# Reading the interface between a nanobody and an MgtE domain

The target, a magnesium transporter MgtE N-terminal domain-containing protein from Brachyspira (possibly one domain of it): MLKELLLPEIEDLIEQNQWEDISEILSLWQEAETADLITSIKKNEDKINIFKTLPKEYSIKVFPELVSIDQEHIIESMTDDEKKRIT

The starting binder, a 124-residue nanobody (VHH): QVQLVESGGGLVQAGGSLRLSCAASERLSSILIMGWFRQAPGKEREFVAAISRRRDRTDYADSVKGRFTISRDNNKNTISLQMNSLKPEDTAVYYCAALGRSTPSISDEDSYHWGQGTQVTVSS

In silico complex, binder last:
Amino acid sequence: MLKELLLPEIEDLIEQNQWEDISEILSLWQEAETADLITSIKKNEDKINIFKTLPKEYSIKVFPELVSIDQEHIIESMTDDEKKRIT
Amino acid sequence: QVQLVESGGGLVQAGGSLRLSCAASERLSSILIMGWFRQAPGKEREFVAAISRRRDRTDYADSVKGRFTISRDNNKNTISLQMNSLKPEDTAVYYCAALGRSTPSISDEDSYHWGQGTQVTVSS
Repeated sequence: MLKELLLPEIEDLIEQNQWEDISEILSLWQEAETADLITSIKKNEDKINIFKTLPKEYSIKVFPELVSIDQEHIIESMTDDEKKRIT
Repeated sequence: QVQLVESGGGLVQAGGSLRLSCAASERLSSILIMGWFRQAPGKEREFVAAISRRRDRTDYADSVKGRFTISRDNNKNTISLQMNSLKPEDTAVYYCAALGRSTPSISDEDSYHWGQGTQVTVSS
């Protein structure tokens, strides 16, 4: 299936630090699909970078779709002001 | 908008070969993955092969593994499907498909970009 090659394609963009490209790709998807992709990323640093690069209104909708451990790691990386935006 | 145009279909004897091509529109930088599907009369559309834009990672359906080879041309705007050792059961309309940056759902294959198809007929 075409979608099975998608994670490797995103991982290549991560290796090249193409964060804006990743954000443009992901922000068109349904929020649950983006959350599932973030689950599949191995490094917590990369999960955090992807999430913080998403458009803010979109990321607010993605956050509740994340698994609990990823939510915890992302919250731990945030300032108090950033945390207030995620309810 | 991405437009996909297939070519190379035709009639061939069993055991023969064909090479299909698919050209994408000038917005190829927006393409992440391209591939081939096929649909025989009265059957559901089935996956054949896929290739990624970066590093040319490939995937194949079990039914075509070892006989078909997907590749990308140097300009990265065109993919090809080399079909060897063709069998009558390979008879189908072959569709080019692309998953791009503008694809609104990766779970819904209908939302992918689709070509109009090219007929491949393998006679016994």

Residues are numbered sequentially along each chain, with no antibody numbering scheme. The site is largely helical, with a hydrophobic patch (target Leu2, Leu5, Leu6, Ile25, Leu28 and Trp29) bordered by acids such as Glu9, Asp12, Asp21 and Glu33. The starting binder reaches it with all three binding loops, CDR1 to CDR3, and part of its framework.

All structures and changes in binding here are computed, and none has been checked by experiment. Each design is built on, and compared with, the current lead, which at first is the starting binder.

## R55K

With R55K, the design is about as likely to bind, by the model, as the current lead. Neither arginine nor lysine at this CDR2 position holds a lasting contact with the target, and both are positive, so little changes. The mutation is not kept.

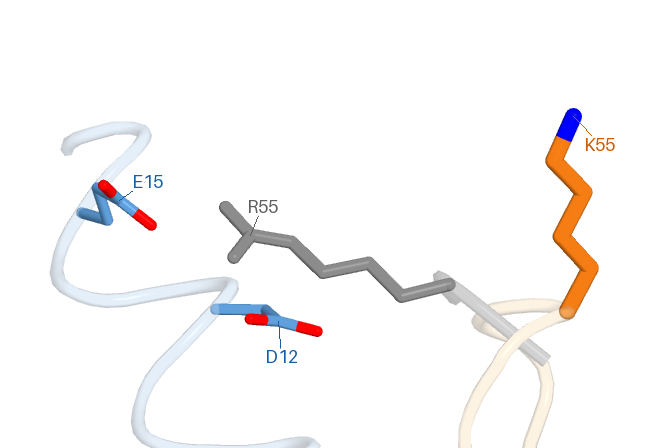
R55K near target Asp12 and Glu15, with the old side chain gray, the new one orange and target residues blue. Dashes in these pictures mark polar contacts in a single prediction; the text follows the consensus of the predictions, so the two can differ.

## T58M + Y112W

The model rates T58M + Y112W far less likely to bind and cannot place the binder with confidence. In the current lead, Thr58 of CDR2 grazes target Leu5, while Tyr112 of CDR3 rests on target Leu2. Both replacements are bulkier and may crowd the patch, but either could be responsible. Both are dropped.

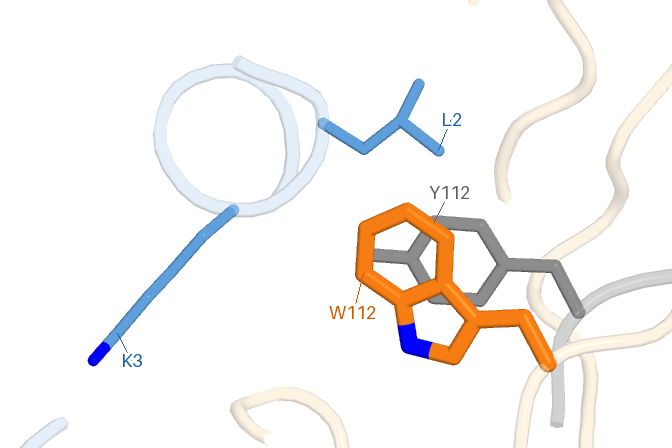
Y112W with target Leu2 and Lys3.

## I33L + P104L

I33L + P104L is predicted to be less likely to bind and is set aside. Position 33 in CDR1 still lies against target Leu2, Leu5 and Leu6, and position 104 in CDR3 still skims target Leu28, Trp29, Gln30 and Glu33. Binder Leu32 and Leu99 settle onto target Leu6, while framework Phe47 leaves target Leu2. These exchanges do not clearly explain the decline, though losing proline may loosen CDR3.

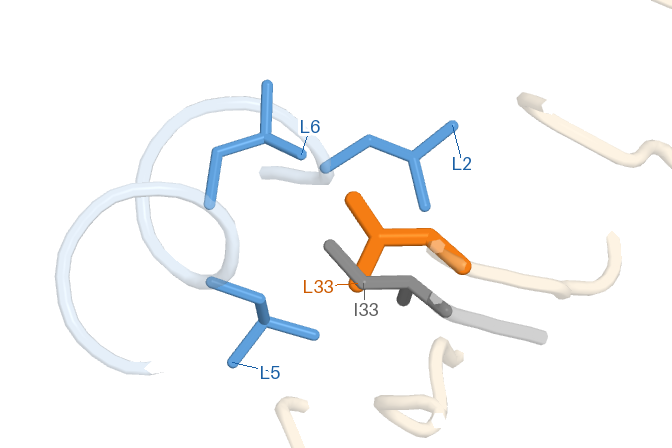
I33L with target Leu2, Leu5 and Leu6.

## S52Y

S52Y makes the design far less likely to bind, by the model, and no reliable pose emerges. The small Ser52 of CDR2 sits directly against target Glu9, so a rigid aromatic ring probably cannot fit there. The serine stays for this step.

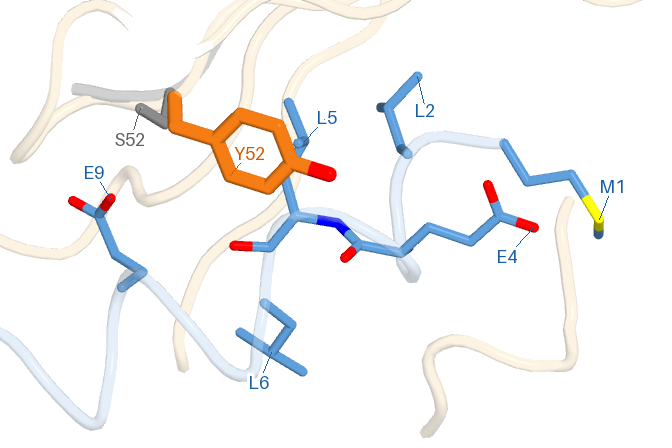
S52Y laid onto the earlier pose, with target Met1, Leu2, Glu4, Leu5, Leu6 and Glu9.

## E109I

E109I leaves the predicted chance of binding essentially unchanged. Glu109 in CDR3 only brushes target Met1, and isoleucine finds no stable partner. A backbone hydrogen bond appears between binder Thr103 and target Trp29 without evident benefit. The current lead stands.

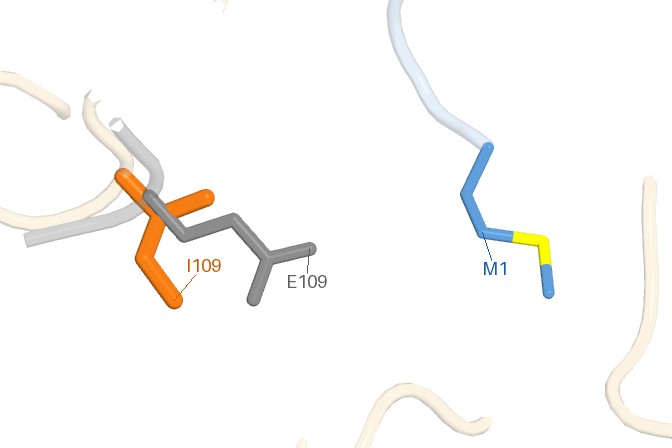
E109I with target Met1.

## R101W

With R101W, binding becomes less likely, by the model. Arg101 of CDR3 lies against target Asp21 and Ile25 and forms a salt bridge, a pairing of opposite charges, with Asp21. Tryptophan keeps only the Ile25 contact, and binder Phe47 also slips off target Leu2. This acidic edge seems to need charge more than greasy bulk, so arginine is retained.

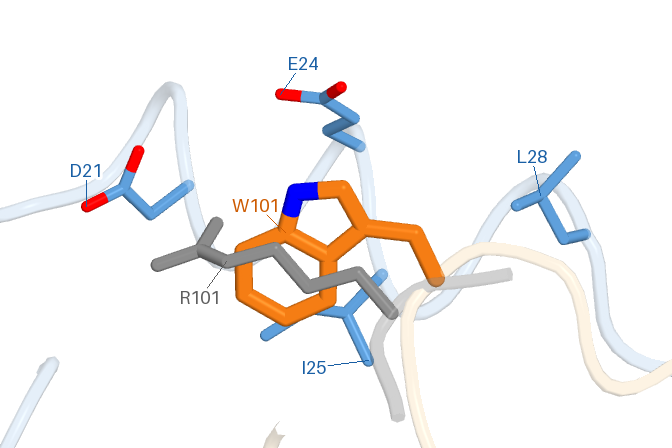
R101W with target Asp21, Glu24, Ile25 and Leu28.

## L99N

The L99N design is less likely to bind, by the model, and is discarded. Leu99 in CDR3 lightly touches target Leu2, Lys3 and Leu6; asparagine holds none of them, and the pose shifts. Binder Phe37 and Ala50 leave target Leu2, and binder Arg57 loses its salt bridge to target Asp12. New contacts, from binder Leu32 to target Leu6 and binder Arg55 to target Glu9, do not compensate. Even a light hydrophobic contact may help seat the binder.

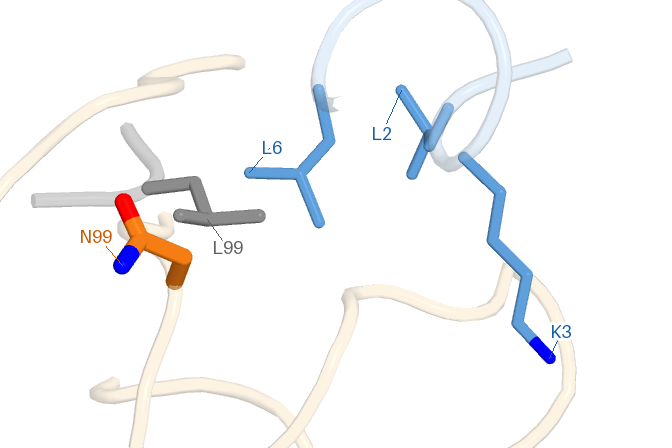
L99N with target Leu2, Lys3 and Leu6.

## R53L + I106P

R53L + I106P is more likely to bind, by the model, and becomes the current lead. Arg53 in CDR2 only grazed target Glu9, and leucine has no persistent contact. In CDR3, Pro106 covers target Leu6, Trp29 and Glu33 as isoleucine did, perhaps while stiffening the loop.

Binder Leu99 now presses on target Leu2 and Leu6, while binder Phe47 and Ala50 leave Leu2. Binder Arg54 moves its packing from target Asp12 to Leu13. The gain belongs to the pair, since neither mutation is tested alone.

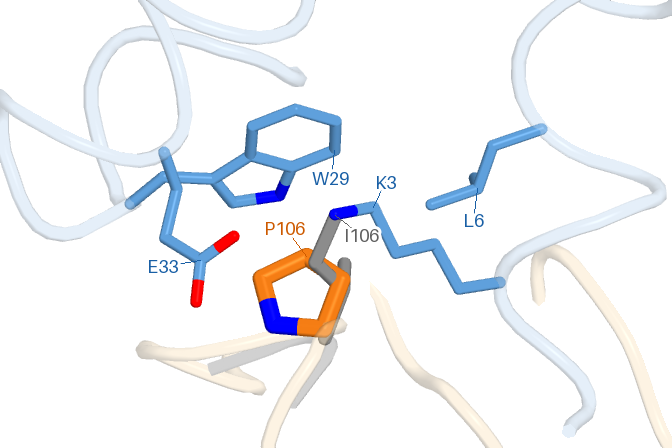
I106P with target Lys3, Leu6, Trp29 and Glu33.

## T103W + P104K

The prediction for T103W + P104K is a lower chance of binding, so neither CDR3 mutation is kept. Trp103 touches target Leu28 and Trp29 as faintly as threonine did. Lys104 lacks the backbone-to-backbone hydrogen bond that Pro104 makes with target Gln30. Binder Ala50 regains target Leu2, but binder Leu99 loses it and binder Ser107 leaves target Lys3. A change in loop shape is a plausible cause.

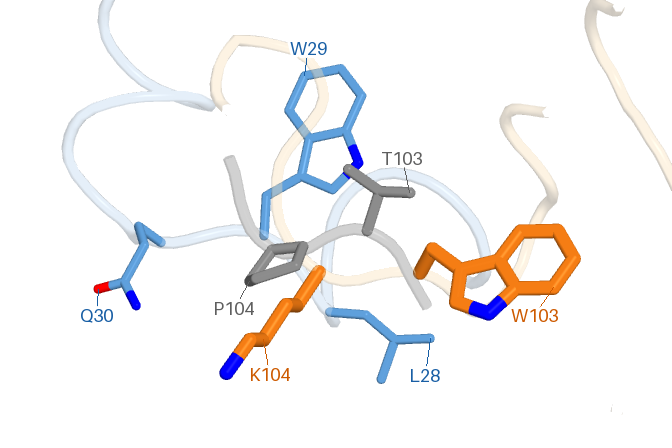
T103W + P104K with target Leu28, Trp29 and Gln30.

## Y112H

Y112H is far less likely to bind, by the model, and is rejected. Binder Tyr112 packs against target Leu2, whereas the histidine design has no dependable pose. This single mutation shows that the position matters. With the earlier tryptophan design, it suggests that being aromatic is not enough, and that tyrosine's particular size and shape suit this spot.

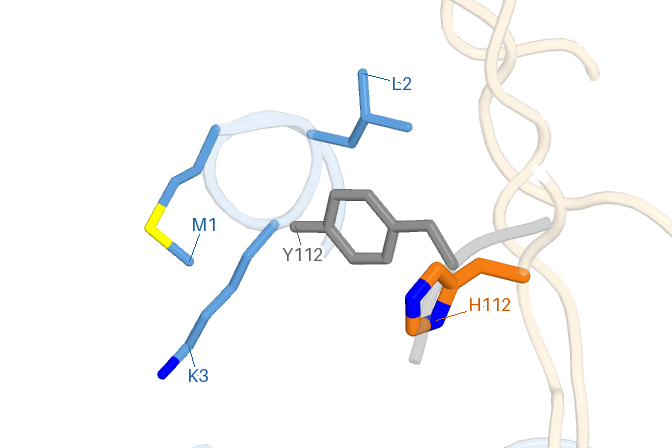
Y112H laid onto the earlier pose, with target Met1, Leu2 and Lys3.

## G35S + S52G

With G35S + S52G, the model finds binding more likely, and this design takes over as the current lead. Position 35 in CDR1 loses its faint touch on target Leu2. Gly52 gives up serine's packing on target Leu5 and Glu9 and its hydrogen bond to Glu9, which it now only grazes.

In exchange, binder Leu53 and Arg54 form backbone hydrogen bonds to target Glu9, and Arg54 packs on target Asp12 again. Removing a side chain may let CDR2 close around the glutamate, although Ser35 could also contribute. The gain comes despite lost contacts between binder Phe37, Arg54 and Arg57 and target Leu2, Gln16 and Asp12, respectively.

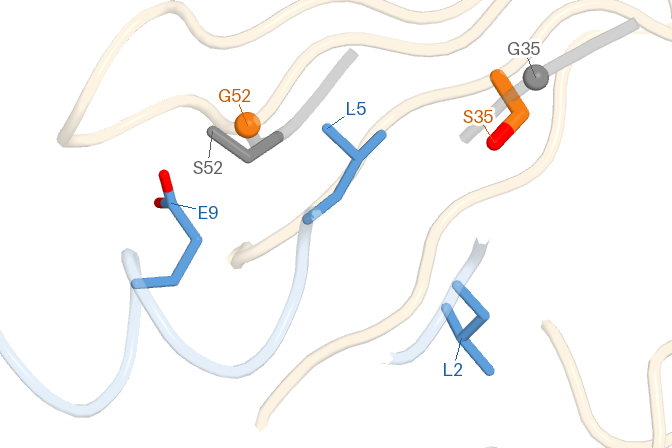
G35S + S52G with target Leu2, Leu5 and Glu9.

## L32D + S105R

L32D + S105R is far less likely to bind, by the model, which settles on no convincing pose. Leu32 of CDR1 covers target Ile25, and Ser105 of CDR3 hydrogen-bonds to target Glu33. Aspartate would put a negative charge on a greasy spot amid acids, while arginine may be too long despite its complementary charge. Neither is carried forward.

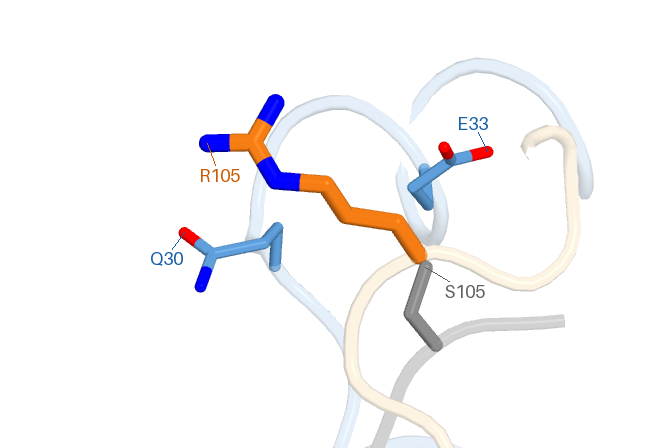
S105R with target Gln30 and Glu33.

## G52R + R55W

G52R + R55W lowers the predicted likelihood of binding and is dropped. Unlike glycine, binder Arg52 packs on target Leu5, Pro8 and Glu9 and forms salt bridges with Glu9 and Asp12. Binder Arg54 and Arg57 also gain salt bridges, to target Asp21 and Asp12 respectively.

However, binder Arg55 is well engaged in the current lead, with salt bridges to target Asp12 and Glu15. Trp55 forfeits these and lies against target Asp12, Leu13 and Gln16. The backbone hydrogen bonds from binder positions 53 to 55 to target Glu9 also vanish. The new ion pairs apparently cannot replace that arrangement.

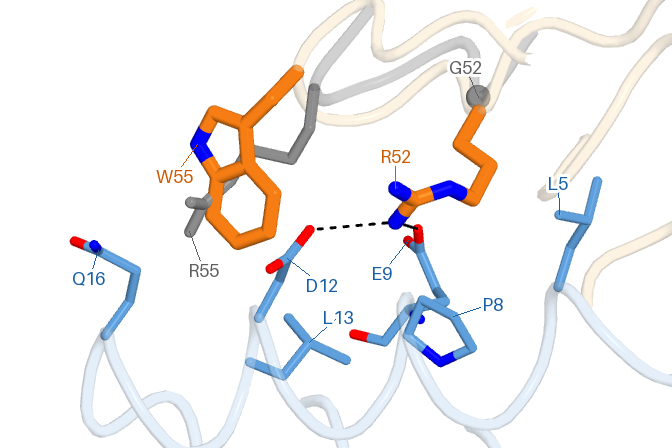
G52R + R55W, with the old binder laid onto the new pose beside target Leu5, Pro8, Glu9, Asp12, Leu13 and Gln16.

## L32T + S105W

For L32T + S105W, the modelled chance of binding falls sharply, and the pose is uncertain. Binder Thr32 offers target Ile25 less hydrophobic surface than leucine, and binder Trp105 replaces the small hydroxyl that bonds to target Glu33. Because these positions again change together, their effects cannot be separated. The current lead keeps leucine and serine.

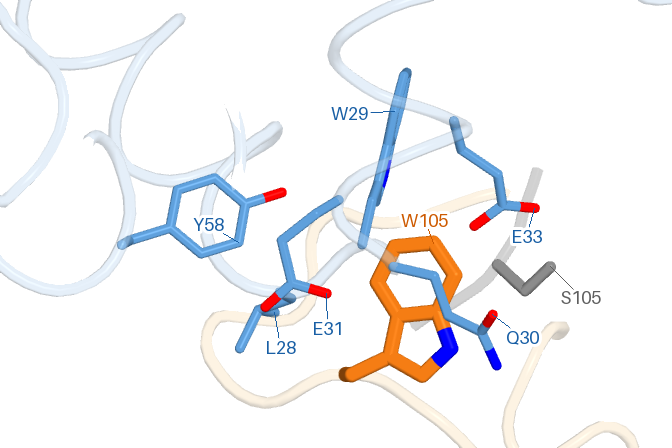
S105W laid onto the earlier pose, with target Leu28, Trp29, Gln30, Glu31, Glu33 and Tyr58.

## S35G + P106L

S35G + P106L is less likely to bind, by the model, and is not adopted. Binder position 35 has no lasting target contact either way. Binder Leu106 keeps proline's contacts with target Leu6, Trp29 and Glu33 and adds a backbone hydrogen bond to Glu33, while binder Asp59 bonds to the backbone of target Met1. The contacts do not explain the decline; Ser35, Pro106 or both may support the binder's own shape.

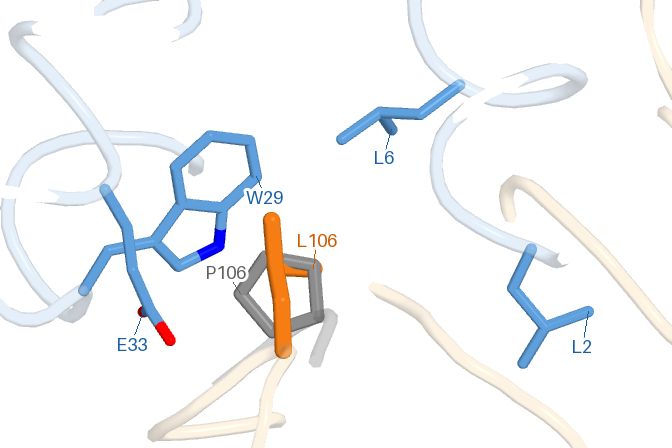
P106L with target Leu2, Leu6, Trp29 and Glu33.

## D56R

D56R is roughly level with the current lead in predicted binding and is not kept. Either residue at this CDR2 position only skirts target Glu9, so the charge reversal probably finds no partner. Binder Arg54, Asp59 and Pro106 lose contacts with target Gln18, Leu5 and Leu6, respectively, at no evident cost.

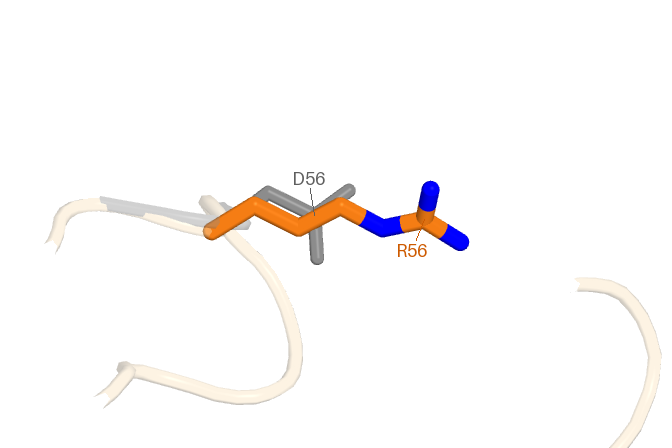
D56R, with no target residue close enough to be drawn.

## R57Q

R57Q is neither more nor less likely to bind, by the model. Glutamine rests on target Pro8 just as arginine does. This CDR2 residue has already lost its salt bridge to target Asp12, which may be why its charge is dispensable. The current lead is unchanged.

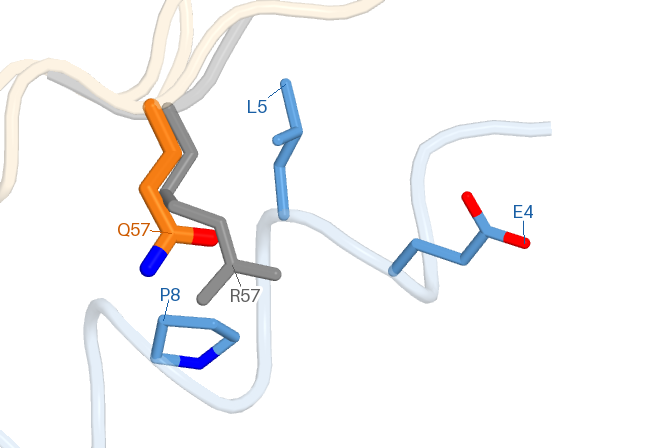
R57Q with target Glu4, Leu5 and Pro8.

## S102G

With S102G, the design is more likely to bind, by the model, and becomes the current lead. Serine and glycine at this CDR3 position both merely brush target Leu28, so contacts do not account for the gain. Glycine may allow a more comfortable backbone turn.

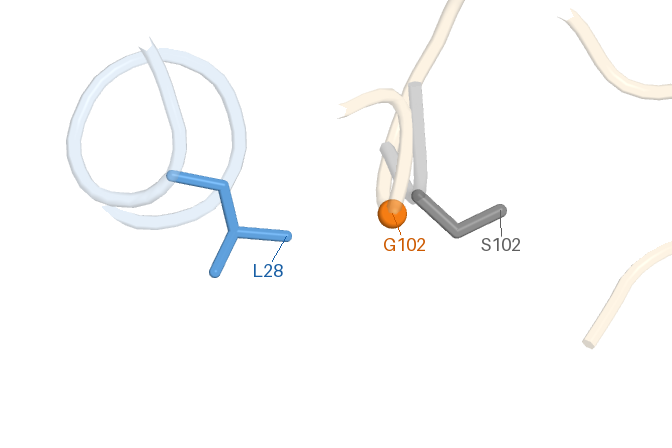
S102G with target Leu28.

## The design with G35S + S52G + R53L + S102G + I106P

The best design overall has a confidently predicted interface and is far more likely to bind, by the model, than the starting binder.

Its sequence: QVQLVESGGGLVQAGGSLRLSCAASERLSSILIMSWFRQAPGKEREFVAAIGLRRDRTDYADSVKGRFTISRDNNKNTISLQMNSLKPEDTAVYYCAALGRGTPSPSDEDSYHWGQGTQVTVSS

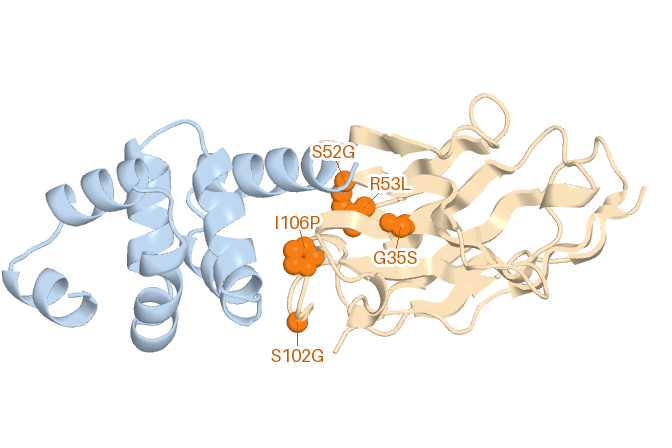
The whole final complex, with the target pale blue, the binder pale orange and side chains that differ from the start as orange spheres.

## What this target wants

On the hydrophobic patch, the predictions favor closely fitting nonpolar side chains: binder Leu32 on target Ile25, Ile33 on target Leu5 and Leu6, and Pro106 on target Trp29. They also favor keeping binder Leu99 and Tyr112, although neither is a main contact in the final pose.

At the acidic rim, they favor arginines that actually reach a partner: binder Arg54 with target Asp12, Arg55 with target Asp12 and Glu15, and Arg101 with target Asp21 and Glu24. Small hydroxyl side chains, binder Ser105 and Ser107, serve target Glu33, while the backbone of binder residues 53 to 55 holds target Glu9.

Loop shape appears to matter as well, with the preferred design carrying Ser35, Gly52, Gly102, Pro104 and Pro106, though of these only Gly102 is tested alone. The predictions argue against bulk at binder position 52, polarity at 99, losing the charge at 101 and replacing Tyr112. They also warn against changing Leu32 and Ser105 together, and give no reward for adding positive charge where it cannot reach an acid.